# Minibinder variants against small ribosomal subunit protein uS8

The target is bacterial small ribosomal subunit protein uS8.

Target sequence: MDPISNMLCAIKNATTKKKERVDVPFSGIKAGLVKLLKDEGFVSNFKVLDPKLDKTIDRRGVIRITLKYTLDKQPVINGIRRVSKPGLRVYRSHDEMPKVRAAFGVTIVSTSKGLLTDAEAKKQRLGGEVLCQVW

Starting binder sequence: HLSRKERERRDLFREYQEHVADVKRMYRRAVERLAALGGSGQDYRIFEAEFQRRLAHFFRRFLTYLAAI

The predicted pose of the binder on its target:
């Protein structure tokens, strides 16, 4: 079971179907990852839904992600790849980050200071677990 | 007074401008990341080429939708 992979797959599937939104179960690391996607322009917005305010919301909470499309209704996200997996963790120092070859691509890293892009991790000289790549 | 078709063309153009602005913002952030990572001149040329391809695509789609009004 890989909750991060499940979220990434849900996002990819929803964009393929041209959905406006996708809901995923809340966790701190998922929320941080979605925030980075928003900041880098891959998703339009997100909101954390509180189950105490709406009984239909999962008891753990829900992240509602507003997906982003171009003028001709194509997803802004061209691809997502899970790098570190529960069965095979991938760690890199700040100067060993795998480059995303697609233009505009970003690598997302879990560091001691939280989730960072590859560029920010290098700037702060922080290594960590390479979670995924988005382009 | 704008006619119905004139309002539709105006609104399409504004939507097109917003998509162009969004791509420009993503490109600027991508170039900033490339600079932070120590990218080569070839890397910058690849990024610029992709940026220009996206702008050209948006423009062609805009013209297609405009012709349909």
């Amino acid at each position: 079971m890989d909750p991060i992979s499940n979220m990434l797959c849900a996002i990819k599937n929803a964009t393929t179907k041209k959905k406006e939104r996708v809901d995923v179960p809340f966790s701190g690391i998922k929320a941080g990852l979605v925030k980075l996607l928003k900041d880098e322009g891959f998703v339009s917005n997100f909101k954390v839904l509180d189950p105490k305010l709406d009984k239909t919301i999962d008891r753990r909470g829900v992240i509602r992600i507003t997906l982003k499309y171009t003028l001709d209704k194509q997803p802004v996200i061209n691809g997502i790849r899970r790098v570190s997996k529960p069965g095979l963790r991938v760690y890199r120092s700040h100067d060993e980050m795998p480059k995303v070859r697609a233009a505009f691509g970003v690598t997302i890293v879990s560091t001691s200071k939280g989730l960072l892009t590859d560029a920010e991790a290098k700037k702060q000289r922080l290594g960590g677990e390479v979670l995924c790549q988005v382009w | 007074h704008l006619s119905r078709k004139e309002r539709e063309r105006r609104d399409l153009f504004r939507e097109y401008q917003e998509h162009v602005a969004d791509v420009k913002r993503m490109y600027r952030r991508a170039v900033e990341r490339l600079a932070a990572l120590g990218g080569s001149g070839q890397d910058y040329r690849i990024f610029e080429a992709e940026f220009q391809r996206r702008l050209a695509h948006f423009f062609r789609r805009f013209l297609t939708y405009l012709a349909a009004i």

All structures and binding outcomes here are computed predictions, not measurements.

## 1. Positions 47 and 61

The first mutant changes F to A at position 47 and R to A at position 61, both in binder helix 2, for a large predicted gain. The starting design has no reliable placement on the target, but this mutant does: A47 grazes target A103 and F104, and A61 rests against target L71 and D72. Shorter side chains may let the helix approach more closely, though neither mutation can be credited alone. This mutant becomes the baseline.

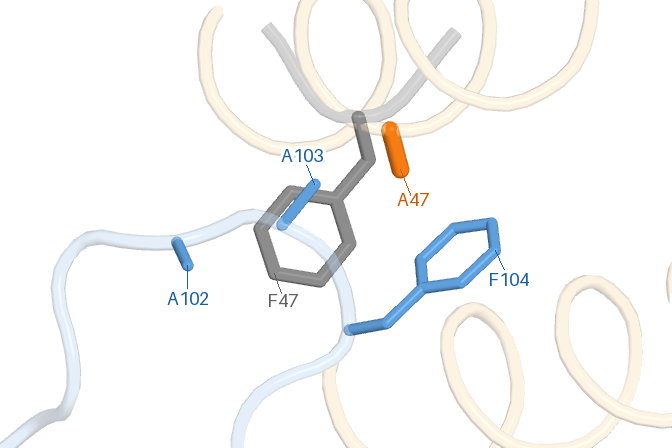
F to A at position 47 near target A102, A103 and F104, with the old side chain gray, the new one orange and target residues blue. These views use one predicted model apiece and draw its polar contacts as dashes; the text counts only contacts that most of the models share.

## 2. Positions 37 and 61

Combining L to Q at position 37 with A to K at position 61 causes a large predicted loss. In the baseline, L37 in helix 1 lies against target D118, A119 and K122, and its backbone hydrogen-bonds to K122. The mutant has no dependable docking arrangement. Lost hydrophobic packing at 37, renewed bulk at 61, or both could be responsible.

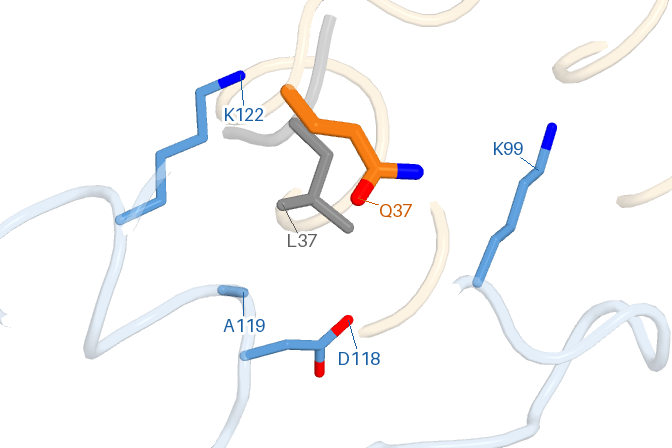
L to Q at position 37, beside target K99, D118, A119 and K122.

## 3. Position 50

A large predicted loss follows from E to M at position 50. The helix 2 glutamate contacts target A103 and F104, and with methionine the binder's placement becomes uncertain. A more hydrophobic residue might seem to suit these nonpolar neighbours, so the contacts do not explain the result.

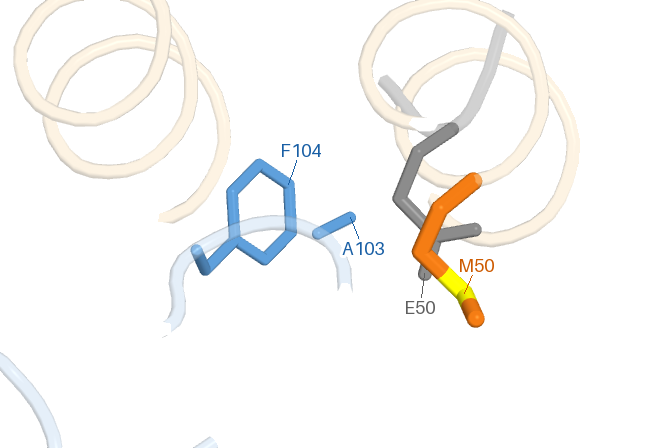
E to M at position 50, beside target A103 and F104.

## 4. Position 26

Changing M to V at position 26 brings a large predicted loss. From helix 1, methionine reaches a largely nonpolar patch formed by target G41, F42, V76 and F104. Valine yields no convincing complex, probably because its short, branched side chain cannot span that patch as flexible methionine does.

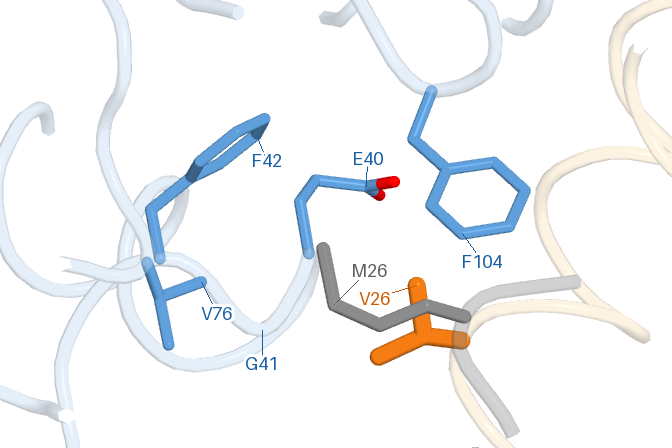
M to V at position 26, with target E40, G41, F42, V76 and F104.

## 5. Positions 19 and 33

This mutant pairs H to M at position 19 with R to Y at position 33, and the predicted loss is large. Baseline H19 sits against target T70 and L71. Binder R33 forms a salt bridge with target E40, hydrogen-bonds to the G105 backbone and contacts V106 and A119. The mutant cannot be placed reliably. Tyrosine's inability to keep the salt bridge is a plausible cause, but the two mutations are not tested separately.

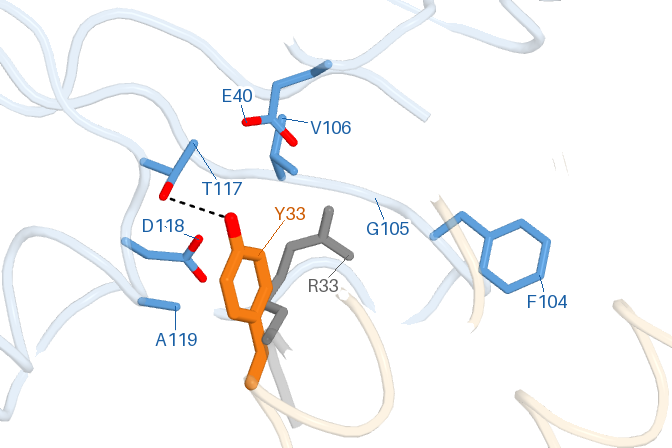
R to Y at position 33, with target residues including E40, G105, V106 and A119.

## 6. Position 62

Mutating F to V at position 62 produces a large predicted loss. The helix 2 phenylalanine only brushes target L71, yet valine leaves the binder without a well-defined position. So light a contact hardly accounts for this; the ring may instead support the binder's own fold.

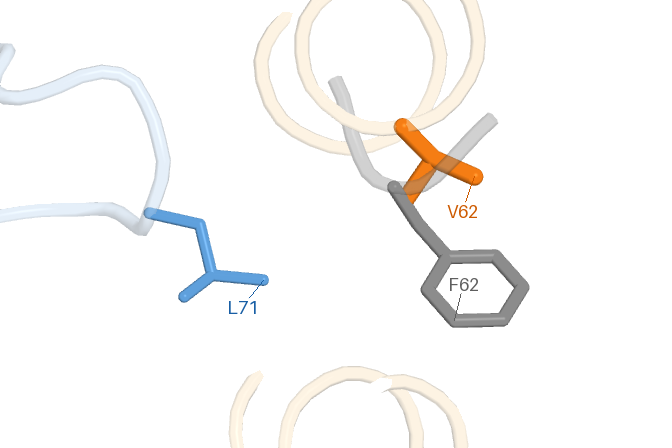
F to V at position 62, near target L71.

## 7. Position 12

With L to M at position 12, the outcome is a predicted loss. Both side chains contact target L71 from helix 1. Elsewhere, binder D22 loses its packing against target K68, and binder A61 loses contact with target L71 and D72. Methionine's different shape may shift how this end of the binder sits.

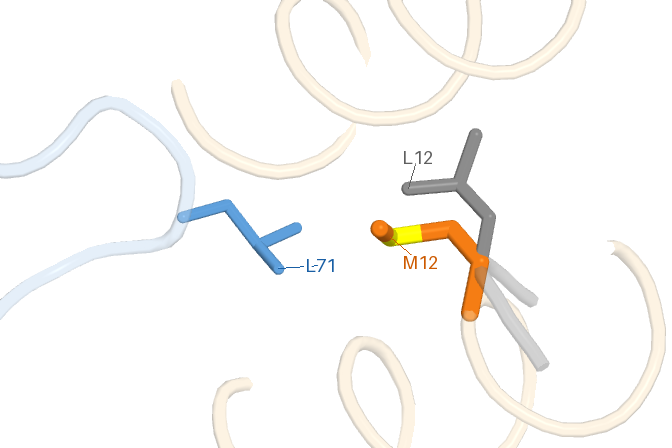
L to M at position 12, next to target L71.

## 8. Position 9

Swapping R to K at position 9 leaves predicted binding essentially unchanged. Neither residue, early in helix 1, touches the target consistently, and the positive charge is preserved. Binder D22 loses its packing against target K68 at no evident cost. The baseline keeps R9.

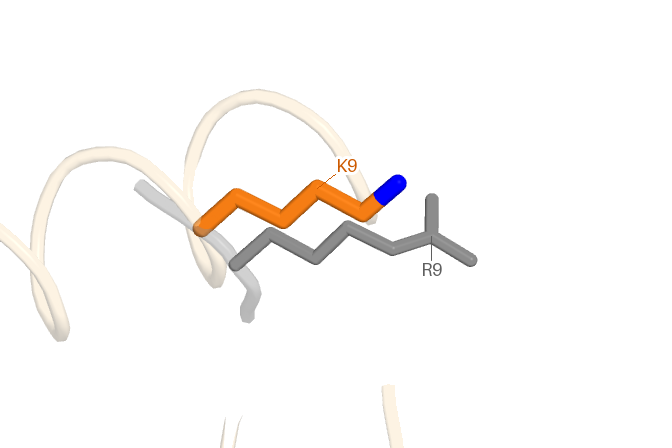
R to K at position 9, with no target residue close enough to show.

## 9. Position 62

The mutation F to T at position 62 results in a large predicted loss. A small polar residue replaces the ring that skims target L71, and no reliable complex emerges. Like valine, threonine is branched at its beta carbon and much smaller than phenylalanine, so weaker helix formation or poorer internal packing could explain both results.

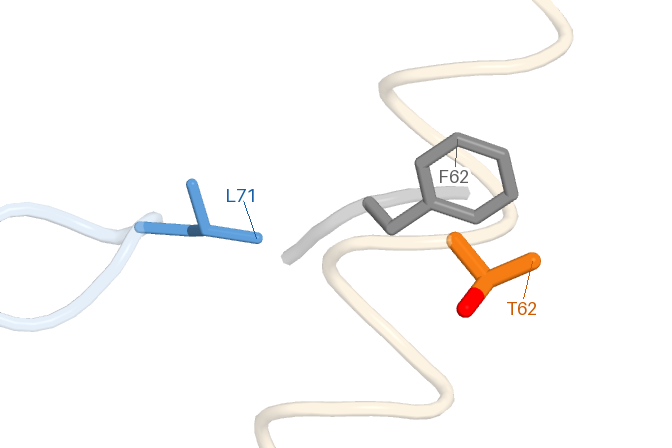
F to T at position 62, near target L71.

## 10. Positions 16 and 51

Together, Y to E at position 16 and F to V at position 51 give a large predicted loss. In the baseline, Y16 makes only marginal contact with target L71, as does F51 with target F104. The mutant's docking is unresolved. These rings, one on each helix, may brace the binder, although their separate contributions are unknown.

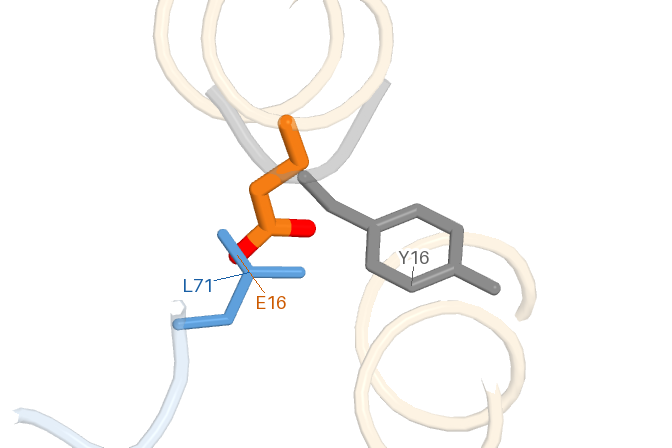
Y to E at position 16, near target L71.

## 11. Position 62

For F to I at position 62, the prediction is a large loss. Isoleucine is strongly hydrophobic, but putting it in place of the ring near target L71 again leaves no trustworthy placement. Taken with valine and threonine, this suggests a need for aromatic bulk, an intolerance of beta branching, or both.

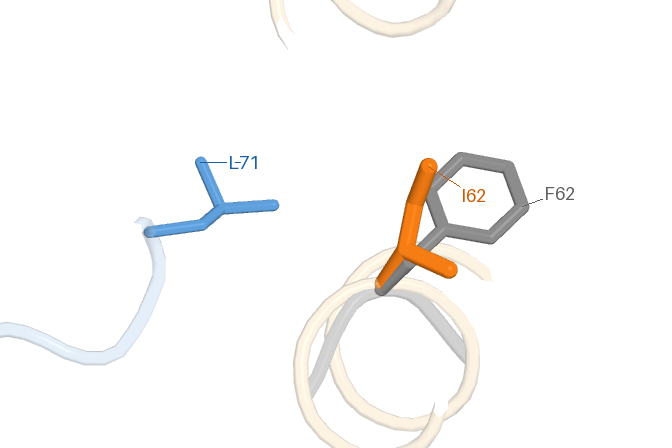
F to I at position 62, near target L71.

## 12. Position 49

Changing A to E at position 49 makes little predicted difference. Neither residue has a persistent target contact, so this helix 2 site probably faces solvent, where a charge is easily accommodated. Binder A61 loses contact with target D72 without apparent penalty. The mutation is not carried forward.

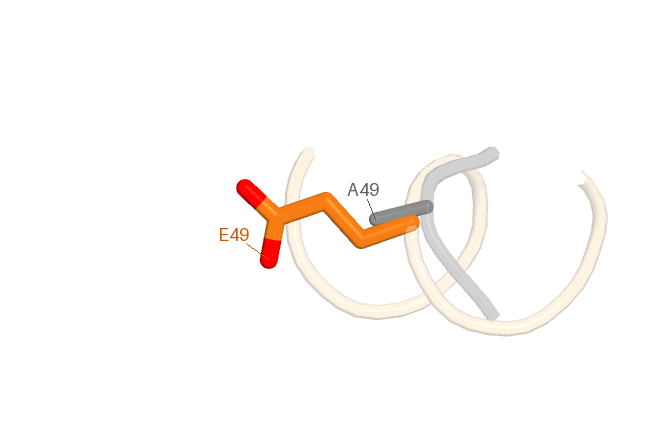
A to E at position 49, with no target residue near enough to draw.

## 13. Position 46

A predicted gain comes from I to D at position 46. Isoleucine presses against target A103, whereas aspartate only grazes it, so direct contacts do not explain the improvement. A negative charge may suit the start of helix 2 or the nearby target R101, though no salt bridge is seen for D46. This mutant becomes the baseline, carrying D46, A47 and A61.

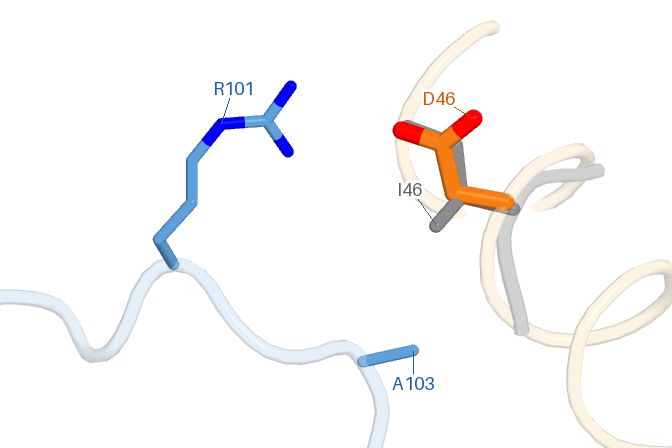
I to D at position 46, near target R101 and A103.

## 14. Positions 22 and 51

Pairing D to S at position 22 with F to I at position 51 leads to a large predicted loss. Baseline D22 forms a salt bridge with target K68, while F51 lightly touches target F104. The mutant has no clear binding mode. Neutral serine cannot replace the charge pair, but F51 is also removed, as in mutant 10, so either mutation could be responsible.

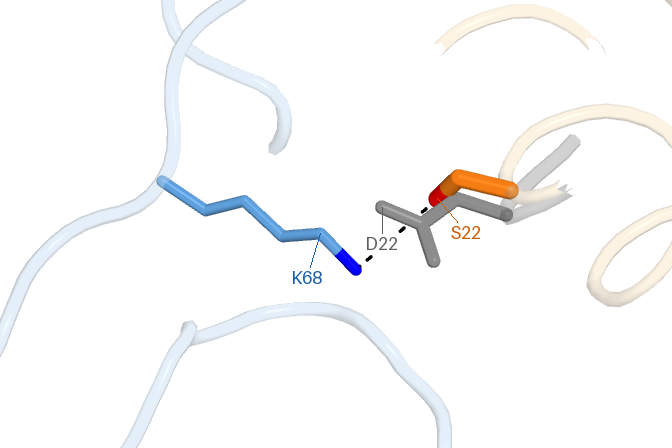
D to S at position 22, beside target K68.

## 15. Position 19

The mutation H to T at position 19 is predicted to be about neutral. Histidine contacts target T70 and L71; threonine keeps the L71 contact and hydrogen-bonds to that residue's backbone. The new bond may offset the lost packing on T70 and the loss of contact between binder A61 and target D72. The baseline retains H19.

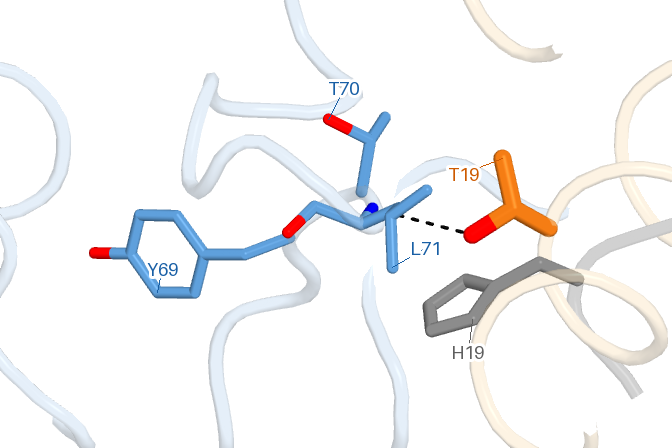
H to T at position 19, alongside target Y69, T70 and L71.

## 16. Positions 37 and 65

Introducing L to E at position 37 and Y to A at position 65 causes a large predicted loss. In the baseline, L37 meets target D118, A119 and K122, and Y65 covers target L71 and D72. The mutant no longer docks convincingly. Glutamate may be repelled by D118, while alanine removes a broad packing surface at the opposite end of the interface; the effects cannot be separated.

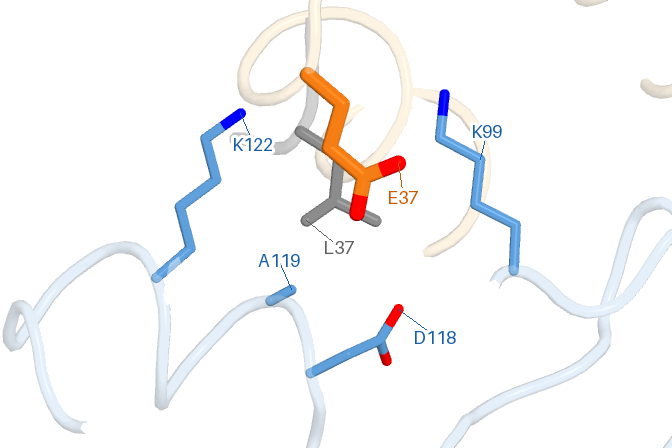
L to E at position 37, beside target K99, D118, A119 and K122.

## 17. Position 29

With R to Y at position 29, the predicted loss is large. From helix 1, arginine hydrogen-bonds to the backbone of target D39 and lies along E40. Tyrosine makes only glancing contact with both, and binder H57 loses its packing against target D72. This acidic patch appears to prefer a flexible, positively charged donor to a rigid, neutral ring.

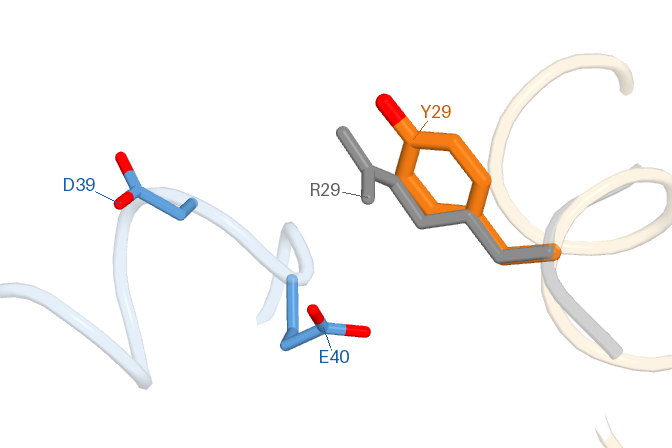
R to Y at position 29, next to target D39 and E40.

## 18. Position 58

Mutating F to E at position 58 gives a large predicted gain. Both residues contact target T70 from helix 2, but glutamate adds a hydrogen bond to the backbone of target L71. Helix 1 also gains contacts: L12 meets target L71, H19 hydrogen-bonds to the backbone of target Y69, and M26 reaches target G41. A carboxylate can accept a bond from a backbone amide, which may seat the whole binder better against this loop. The mutant becomes the baseline.

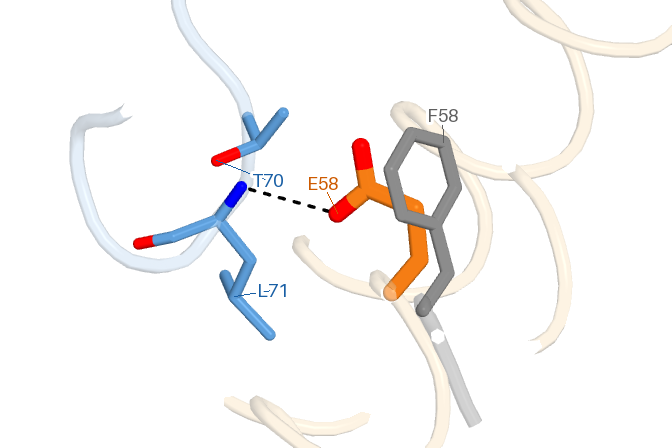
F to E at position 58, beside target T70 and L71.

## 19. Position 19

A predicted loss accompanies H to Y at position 19. Tyrosine preserves the packing against target T70 and L71 but gives up histidine's hydrogen bond to the Y69 backbone. Since threonine bonds to this loop and is tolerated in an earlier baseline, a compact polar residue seems to fit better than a larger ring. H19 stays.

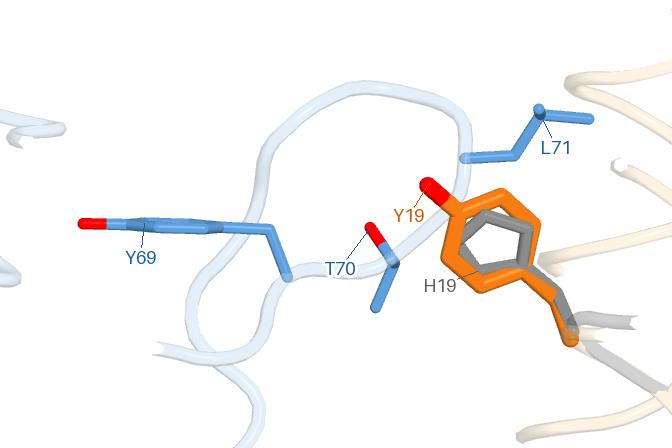
H to Y at position 19, alongside target Y69, T70 and L71.

## The final design

Mutant 18 is the best overall, with a large predicted gain over the start and a confidently modelled interface. It carries I to D at position 46, F to A at position 47, F to E at position 58 and R to A at position 61.

Final binder sequence: HLSRKERERRDLFREYQEHVADVKRMYRRAVERLAALGGSGQDYRDAEAEFQRRLAHEFRAFLTYLAAI

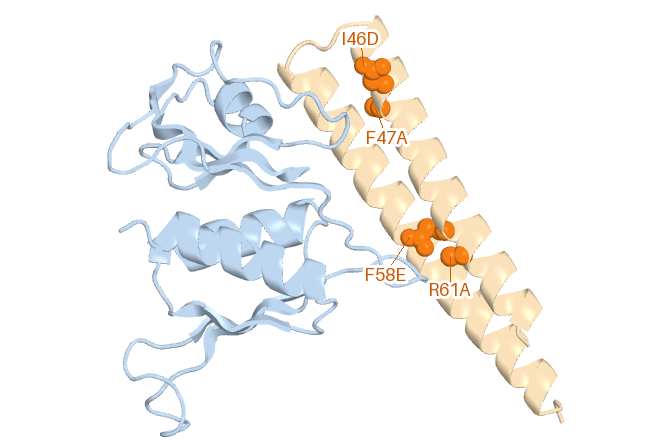
The final complex, with the target pale blue, the binder pale orange and side chains that differ from the start as orange spheres.

## What this target wants from a binder

Along the target loop from K68 to D72, the predictions favor packing around L71 combined with hydrogen bonds to the backbone. Binder L12, Y16, A61 and Y65 supply packing, H19 and E58 supply the bonds, and acidic D22 pairs with target K68.

In the middle of the interface, they favor a long, flexible hydrophobic residue at binder position 26, against target F42, V76 and F104. Arginines at 29 and 33 complement target E40, with the evidence clearest for R29. Farther along, binder L37 offers a nonpolar surface to target A119 and its neighbours, and D43 pairs with target K99. Near target A103, the models prefer aspartate to isoleucine at binder position 46 and glutamate to methionine at 50. Small residues at 47 and 61 are supported as a pair.

The predictions argue against valine at 26, methionine at 12, tyrosine at 19 or 29, and beta-branched replacements for F62, despite its slight target contact. Mutations at 16, 22, 33, 37, 51 and 65 warrant caution, though each is tested only alongside another. Positions 9 and 49 tolerate the mutations tried, with no predicted benefit.